# Fitting a helical minibinder to an ESAT-6-like protein

A long helical surface poses an awkward chemical problem. Its methionines, leucines and aromatic rings lie among polar and charged side chains, so a partner has to cover the greasy parts while leaving the polar groups something to bond with. The target here, an ESAT-6-like protein from Lachnospiraceae, presented such a surface to a 78-residue minibinder. All structures were predicted, and every effect described rests on a computed assessment of the interface, not on a measurement.

Target sequence: MDGNILVTPGELTKNAAEFTSAGNNMYQIANNMLQTAQSLSGIWSGEAANTYMNNFKRFQGSFDKLKRIIDKHSEALTELANLYQQAEQQNVEAASDFRNVLE

Starting binder sequence: DEKIEKLIDKLDEQSEELKKLFKLVKEKRAYLLSSDFPASKPFIEMLDDDDDDDEMEDLILSMLEDIEEFKKAVKKSQ

Folding the sequences together gives this model.
């Protein structure tokens, strides 16, 4: 065991998964907030009920958009980690092939 | 009354948790974008789009504002 601490494609993938998990948890919290307000909807009338419907429609729409952006980033970051690993492998192979050709 | 007060308290708790999760999202994004992976830097720079950061921030602020407007309407109706 040497003193090297490596930041690896595996670490990139792990952190991208944590990014996605945070987005999913935000979506769950948004649903929980909707359920919290909805649990009292039978008691509400007039302006409060109308404000609930309008604001939480916008709220849910905004959460859906945010989750899609987060998921897009997570997918891209996961792909980047894979490409980084593949690029490292290709660079090693290309250097080896080039040396063999010259000899 | 008591039911409404509990609703407001729960929404406040959920708002705080939402803020914590967004902060975590920003931290993980910053970590990944600041990573010292030479081959990955151009792709990470593509993901570090100022418009995406602004859009995510705007969406969170809009959501928190929707909750604040709802809480104001509930208080006004009491």
């Amino acid at each position: 065991m040497d003193g090297n601490i490596l930041v690896t494609p595996g670490e990139l993938t792990k952190n991208a998964a944590e990014f996605t998990s945070a987005g999913n948890n935000m979506y769950q919290i948004a649903n929980n907030m909707l359920q919290t307000a909805q649990s009292l909807s039978g008691i509400w009338s007039g302006e409060a009920a109308n404000t609930y419907m309008n604001n939480f429609k916008r709220f849910q729409g905004s959460f859906d958009k945010l989750k899609r952006i987060i998921d897009k980033h997570s997918e891209a970051l996961t792909e980047l980690a894979n490409l980084y690993q593949q690029a490292e492998q290709q660079n090693v192979e290309a250097a080896s092939d080039f040396r063999n050709v010259l000899e | 009354d008591e039911k409404i007060e509990k609703l407001i308290d729960k929404l406040d708790e959920q708002s705080e948790e939402l803020k914590k999760l967004f902060k975590l999202v920003k931290e993980k994004r910053a970590y990944l974008l600041s990573s010292d992976f030479p081959a990955s830097k151009p792709f990470i720079e593509m993901l570090d789009d100022d418009d995406d950061d602004d859009e995510m921030e705007d969406l969170i602020l809009s959501m928190l504002e929707d909750i604040e407007e709802f809480k104001k309407a509930v208080k006004k109706s009491q």

Each round made a swap in the working design, the best binder up to that point, and only improvements were carried forward.

## The face of helix 1

Round 1 changed Glu17 to Trp, midway along the binder's first helix, and predicted affinity decreased sharply. The glutamate had rested against target Ile29, and the indole reached target Asn25 as well. But the whole binder shifted: its Gln14 lost a hydrogen bond to target Thr36, and its Leu21 and Phe22 left target Asn25 and Met26, respectively. The ring was probably too bulky for the original fit, and Glu17 stayed.

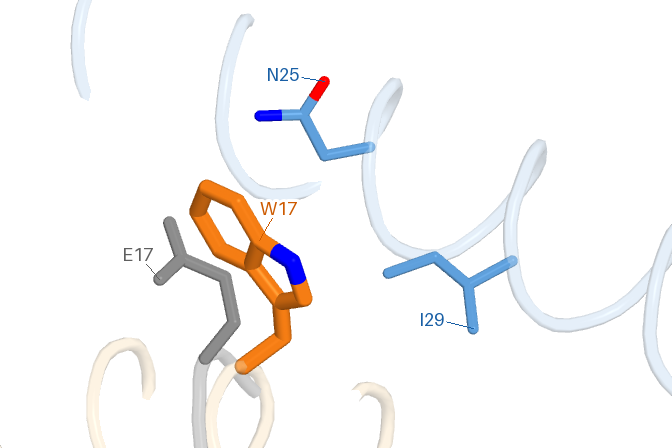
Glu17 to Trp, with the old binder laid onto the new pose, the old side chain gray, the new one orange, and target Asn25 and Ile29 blue. Throughout, dashed lines are the polar contacts of just the one model drawn; the discussion ignores those that don't recur across predictions.

In round 2, Leu7 to Lys, near the start of that helix, left predicted binding essentially unchanged. Leucine had touched target Thr36 and Leu40. Lysine kept the Leu40 contact and hydrogen-bonded to target Ser39, its long carbon stem perhaps standing in for the leucine.

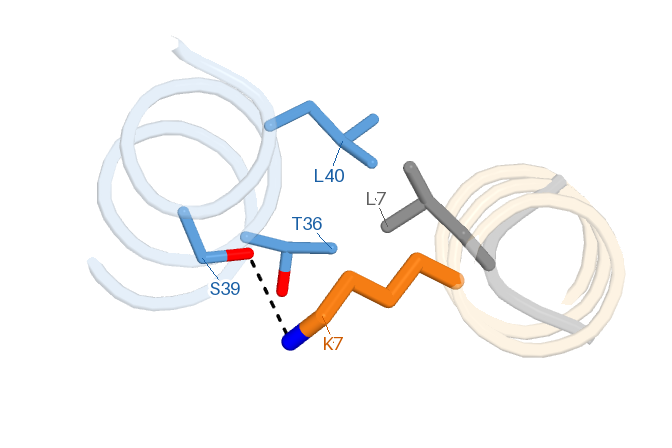
Leu7 to Lys near target Thr36, Ser39 and Leu40, with the old binder laid onto the new pose.

Round 3 tried Arg29 to Tyr, toward the helix's other end, with little effect on predicted affinity. Both side chains lay against target Phe19 and His73. The phenol added a hydrogen bond to that histidine, while nearby packing was reshuffled to no net benefit.

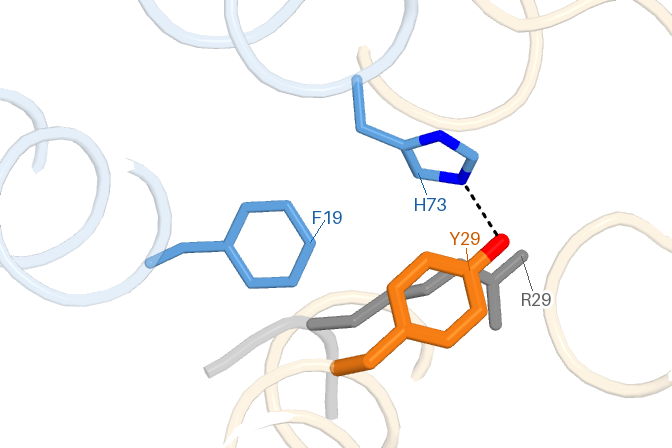
Arg29 to Tyr beside target Phe19 and His73.

## The end of helix 3, the loop and helix 2

With Phe70 to Tyr in round 4, the modelled interface held steady. Late in helix 3, the phenylalanine had nestled among target Ala37, Trp44, Tyr52 and Phe56. Tyrosine occupied much the same place and hydrogen-bonded to the target backbone at Ala37 and Ser41. Those bonds may only have repaid the cost of taking a hydroxyl out of water.

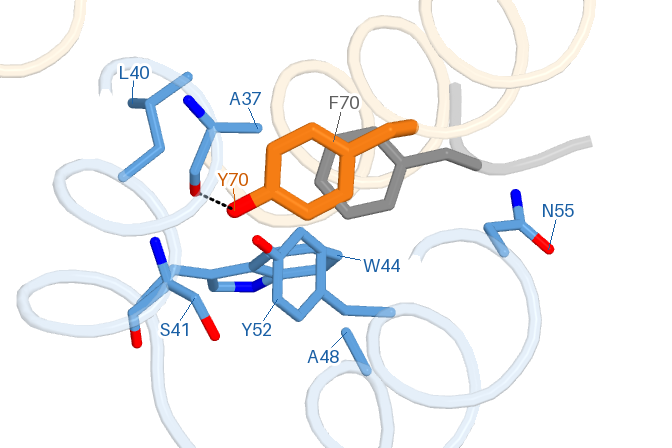
Phe70 to Tyr among target Ala37, Leu40, Ser41, Trp44 and Tyr52.

Round 5 changed Pro42 to Gln in helix 2, and predicted binding was improved. Proline had made no lasting contact, whereas glutamine lay against target Leu80. Binder Pro38, Phe43 and Met46 also picked up target Val7, Leu77 and Ala76, respectively, although other nearby contacts lapsed. Proline lacks a backbone amide hydrogen and constrains a helix, so its removal may have mattered as much as the new side chain. Gln42 entered the working design.

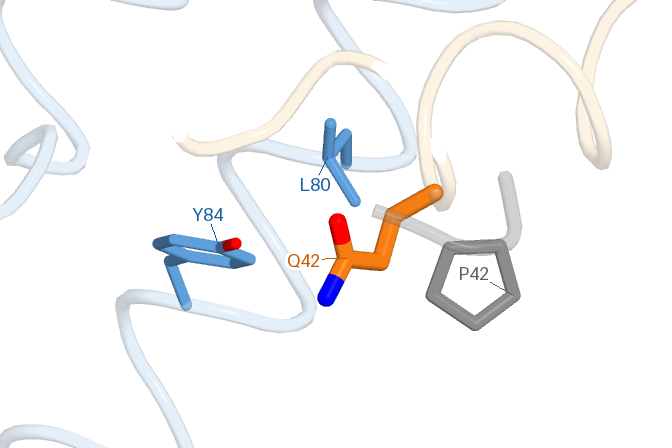
Pro42 to Gln near target Leu80 and Tyr84.

Ala39 to Pro, in the loop before helix 2, made no appreciable difference to predicted affinity in round 6. Proline kept alanine's contact with target Tyr84 and added target Leu80. The loop apparently accepted the rigid ring without profiting from it.

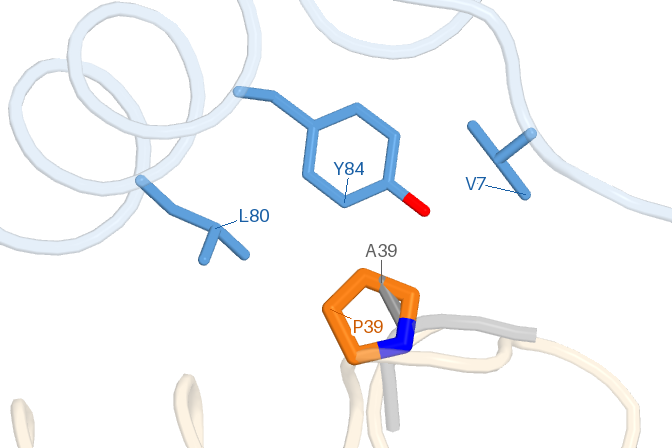
Ala39 to Pro near target Val7, Leu80 and Tyr84.

In round 7, Phe43 to Tyr in helix 2 left predicted binding about the same. Either ring sat against target His73, Ala76 and Leu77. The new hydroxyl bonded to that histidine while binder Arg29 lost its own bond to it, which suggested a mere exchange of partners.

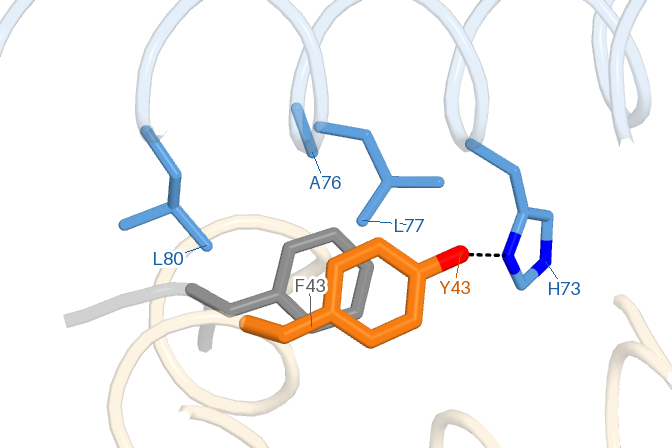
Phe43 to Tyr beside target His73, Ala76, Leu77 and Leu80.

## Along helix 1 and across to the aromatic cluster

Round 8 brought Leu21 to Glu in helix 1, and the modelled interface improved. Glutamate preserved leucine's packing against target Asn25 and Met26 and added a hydrogen bond to the asparagine. This spot seemed to suit a side chain that offers carbon to the methionine and a polar end to its surroundings. Glu21 was kept alongside Gln42.

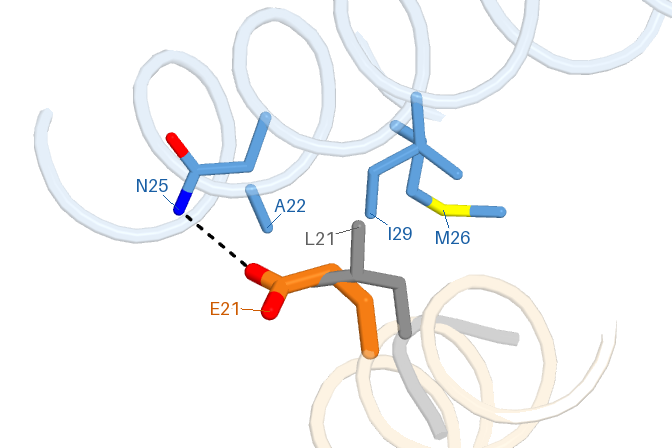
Leu21 to Glu near target Ala22, Asn25, Met26 and Ile29.

Phe70 to Thr, in round 9, was predicted to diminish binding. In the working design this helix 3 ring touched target Ala37, Leu40, Ser41, Tyr52 and Phe56, of which threonine reached only Tyr52. Binder Ala73 also lost target Trp44. Since tyrosine had been tolerated, the likely trouble was lost bulk more than the hydroxyl. Phe70 remained.

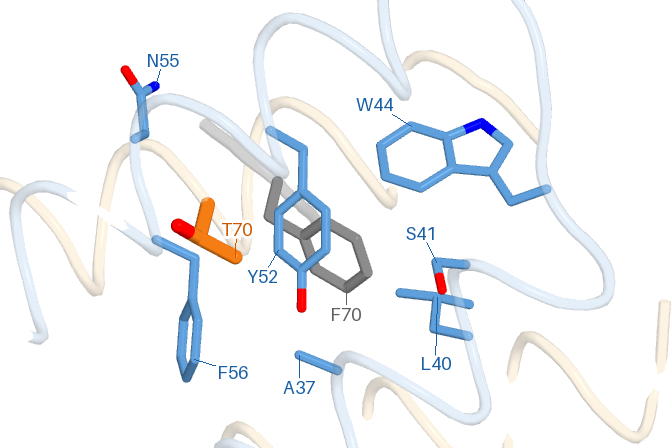
Phe70 to Thr among target Ala37, Leu40, Trp44, Tyr52 and Phe56.

Round 10 changed Gln14 to Arg in helix 1, and predicted affinity hardly moved. Glutamine had lain along target Asn32 and Met33 and hydrogen-bonded to target Thr36. Arginine kept the methionine contact, reached target Ile29 and bonded to the asparagine instead, apparently an even trade.

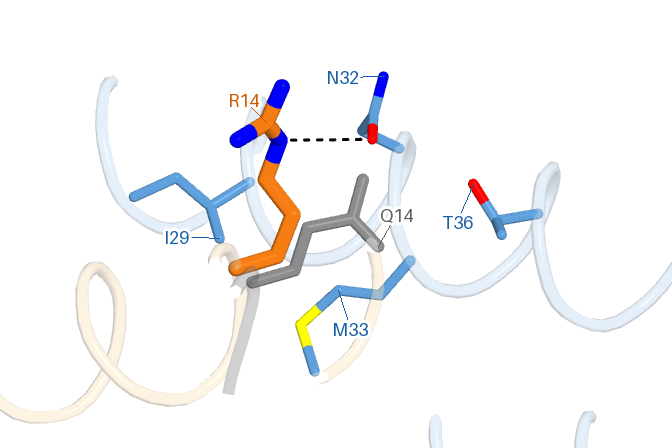
Gln14 to Arg near target Ile29, Asn32, Met33 and Thr36.

Lys28 to Glu, farther along helix 1, left predicted binding effectively unchanged in round 11. A salt bridge to target Glu18 gave way to like charges close together, while packing against target Phe19 survived. The contacts did not explain why this went unpenalized.

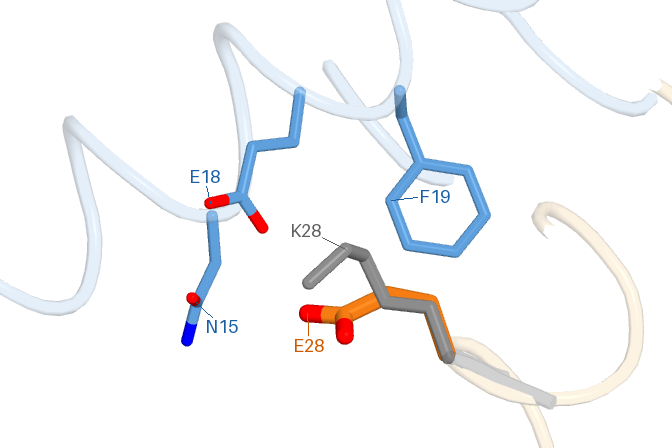
Lys28 to Glu beside target Asn15, Glu18 and Phe19.

In round 12, Lys10 to Ser, early in helix 1, was neutral for the modelled interface. Lysine had leaned on target Thr36, which the shorter serine scarcely reached, so that contact probably contributed little.

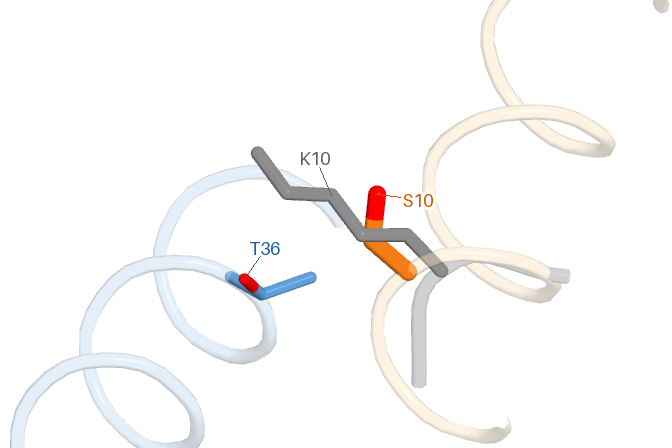
Lys10 to Ser near target Thr36.

Round 13 tried Gln14 to Asn, and predicted affinity stayed level. The shorter amide still met target Met33, but lost the contact with target Asn32 and the hydrogen bond to target Thr36. As with arginine, that bond looked dispensable.

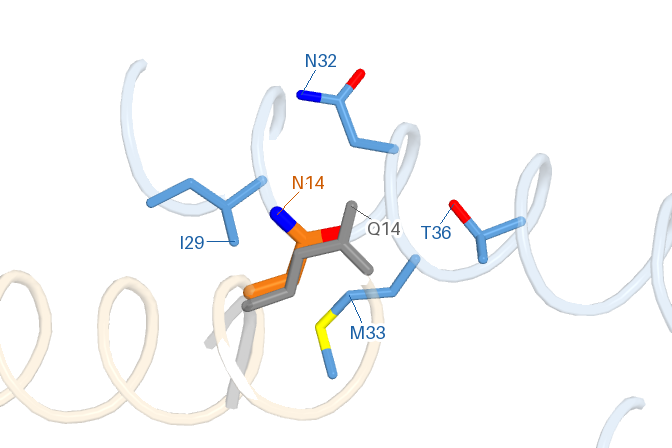
Gln14 to Asn near target Ile29, Asn32, Met33 and Thr36.

## Helix 3 and the flanks of the interface

Round 14, Asp66 to Ile in helix 3, was expected to enhance affinity. Aspartate had formed a salt bridge with target Arg58 and a hydrogen bond to the backbone of target Phe59. Isoleucine gave these up, still packed against both residues, and extended to target Asn55. Binder Glu69 lost its salt bridge to the same arginine. A plausible reading was that hydrocarbon suited the phenyl ring and the arginine's stem better than a carboxylate, which is costly to strip of water. Ile66 joined the working design.

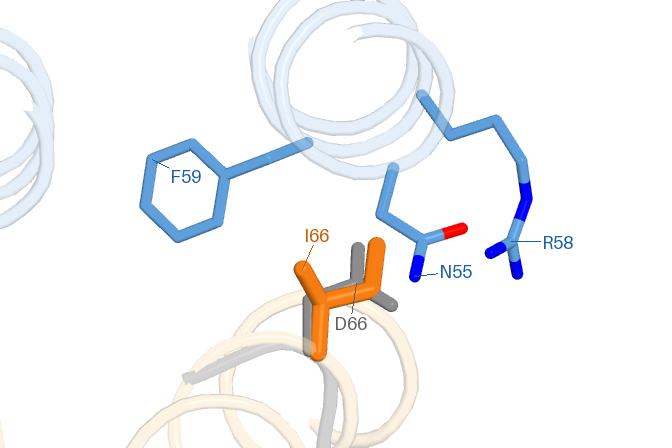
Asp66 to Ile beside target Asn55, Arg58 and Phe59.

Leu7 to Lys returned in round 15, and predicted binding was again about the same. As before, lysine traded target Thr36 for a hydrogen bond to target Ser39 and stayed against target Leu40.

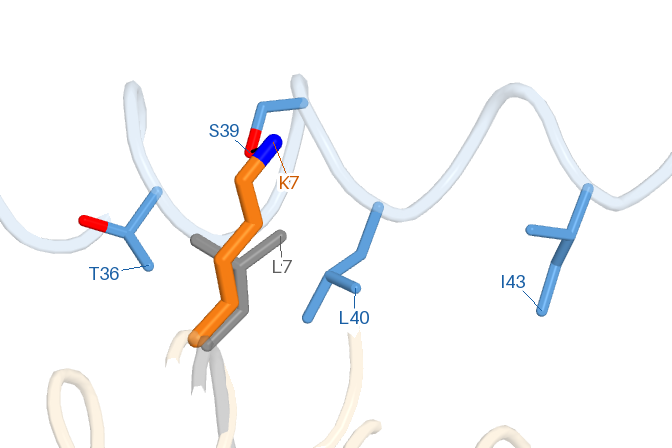
Leu7 to Lys near target Thr36, Ser39, Leu40 and Ile43.

Round 16 changed Glu21 to His in helix 1, with no real shift in predicted affinity. Histidine touched target Asn25, Met26 and Ile29 but lacked glutamate's hydrogen bond. The earlier gain over leucine may therefore have reflected polarity in general more than a particular bond or charge.

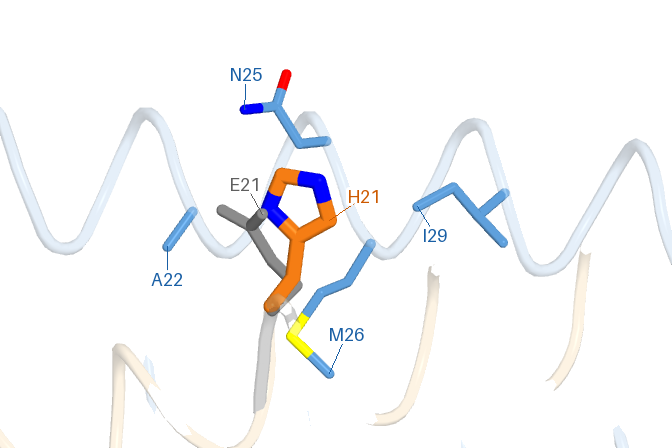
Glu21 to His near target Ala22, Asn25, Met26 and Ile29.

When round 17 repeated Gln14 to Arg, the modelled interface was no better or worse. Arginine lay against target Ile29 and Met33 without replacing glutamine's hydrogen bonds to target Thr36 and the backbone of target Asn32. Contact with the methionine was common to every residue tried here.

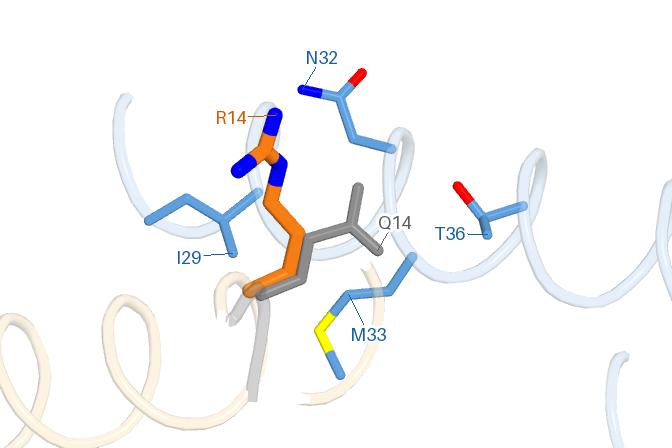
Gln14 to Arg beside target Ile29, Asn32, Met33 and Thr36.

Met46 to Leu in helix 2 left predicted binding much as it was in round 18. Both side chains covered target Ala76, Glu79 and Leu80, so either medium-sized hydrophobic residue seemed adequate.

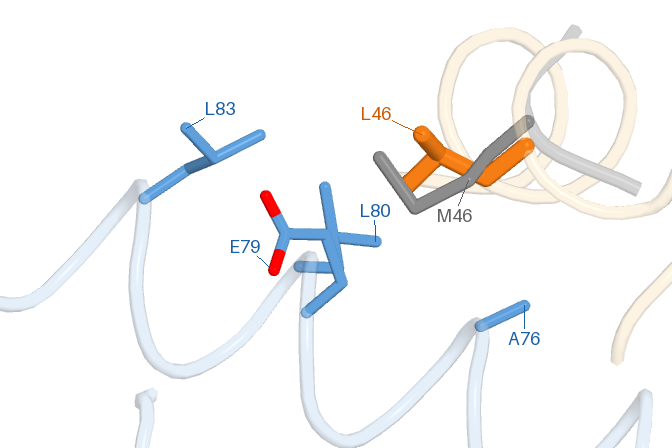
Met46 to Leu near target Ala76, Glu79, Leu80 and Leu83.

In round 19, Asp51 to Lys, early in helix 3, had no clear effect on predicted affinity. Neither residue engaged the target consistently, which probably explained the indifference to charge.

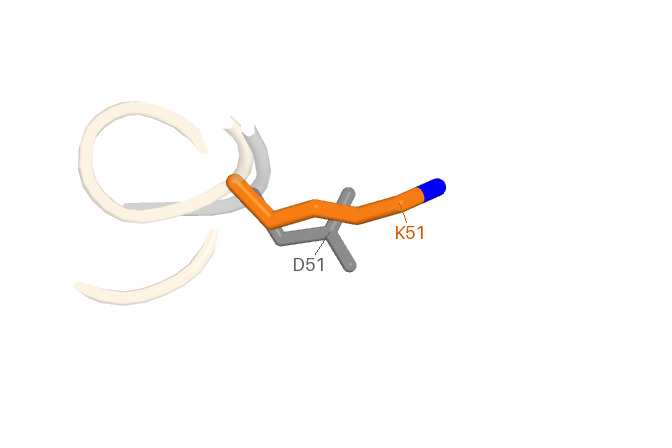
Asp51 to Lys, with no target residue near enough to be drawn.

## The whole interface

The best design combined Pro42 to Gln, Leu21 to Glu and Asp66 to Ile. Its predicted binding was greatly improved over the start, and its interface was modelled with confidence.

Final binder sequence: DEKIEKLIDKLDEQSEELKKEFKLVKEKRAYLLSSDFPASKQFIEMLDDDDDDDEMEDLILSMLEIIEEFKKAVKKSQ

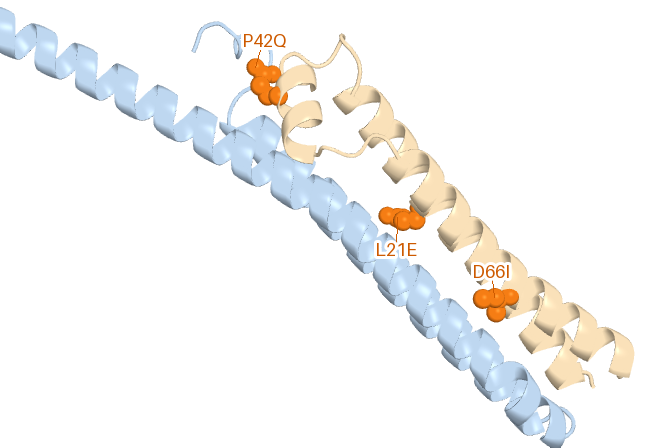
The final complex, with the target pale blue, the binder pale orange and the side chains that differ from the start as orange spheres.

The predictions favored a long hydrophobic seam with polar edges. Binder Leu11, Leu18 and Phe22 covered the target's Met26 to Met33 stretch, binder Leu32 and Phe43 met target Leu77, and binder Met56, Leu59, Met63 and Ile67 lined the target from Phe59 to Ile69. Of these, only Phe43 was varied, so their importance was inferred from the structures.

Among the binder positions tested, the predictions favored a large aromatic ring at 70, hydrophobic isoleucine over aspartate at 66, a polar residue such as glutamate or histidine at 21, and glutamine over proline at 42. Positions 7, 10, 14, 28, 29, 39, 43, 46 and 51 tolerated the alternatives tried, and an extra hydrogen bond or salt bridge was no reliable guide to predicted affinity. The choices to avoid, by these predictions, were a bulky ring like tryptophan at 17 and a small side chain like threonine at 70.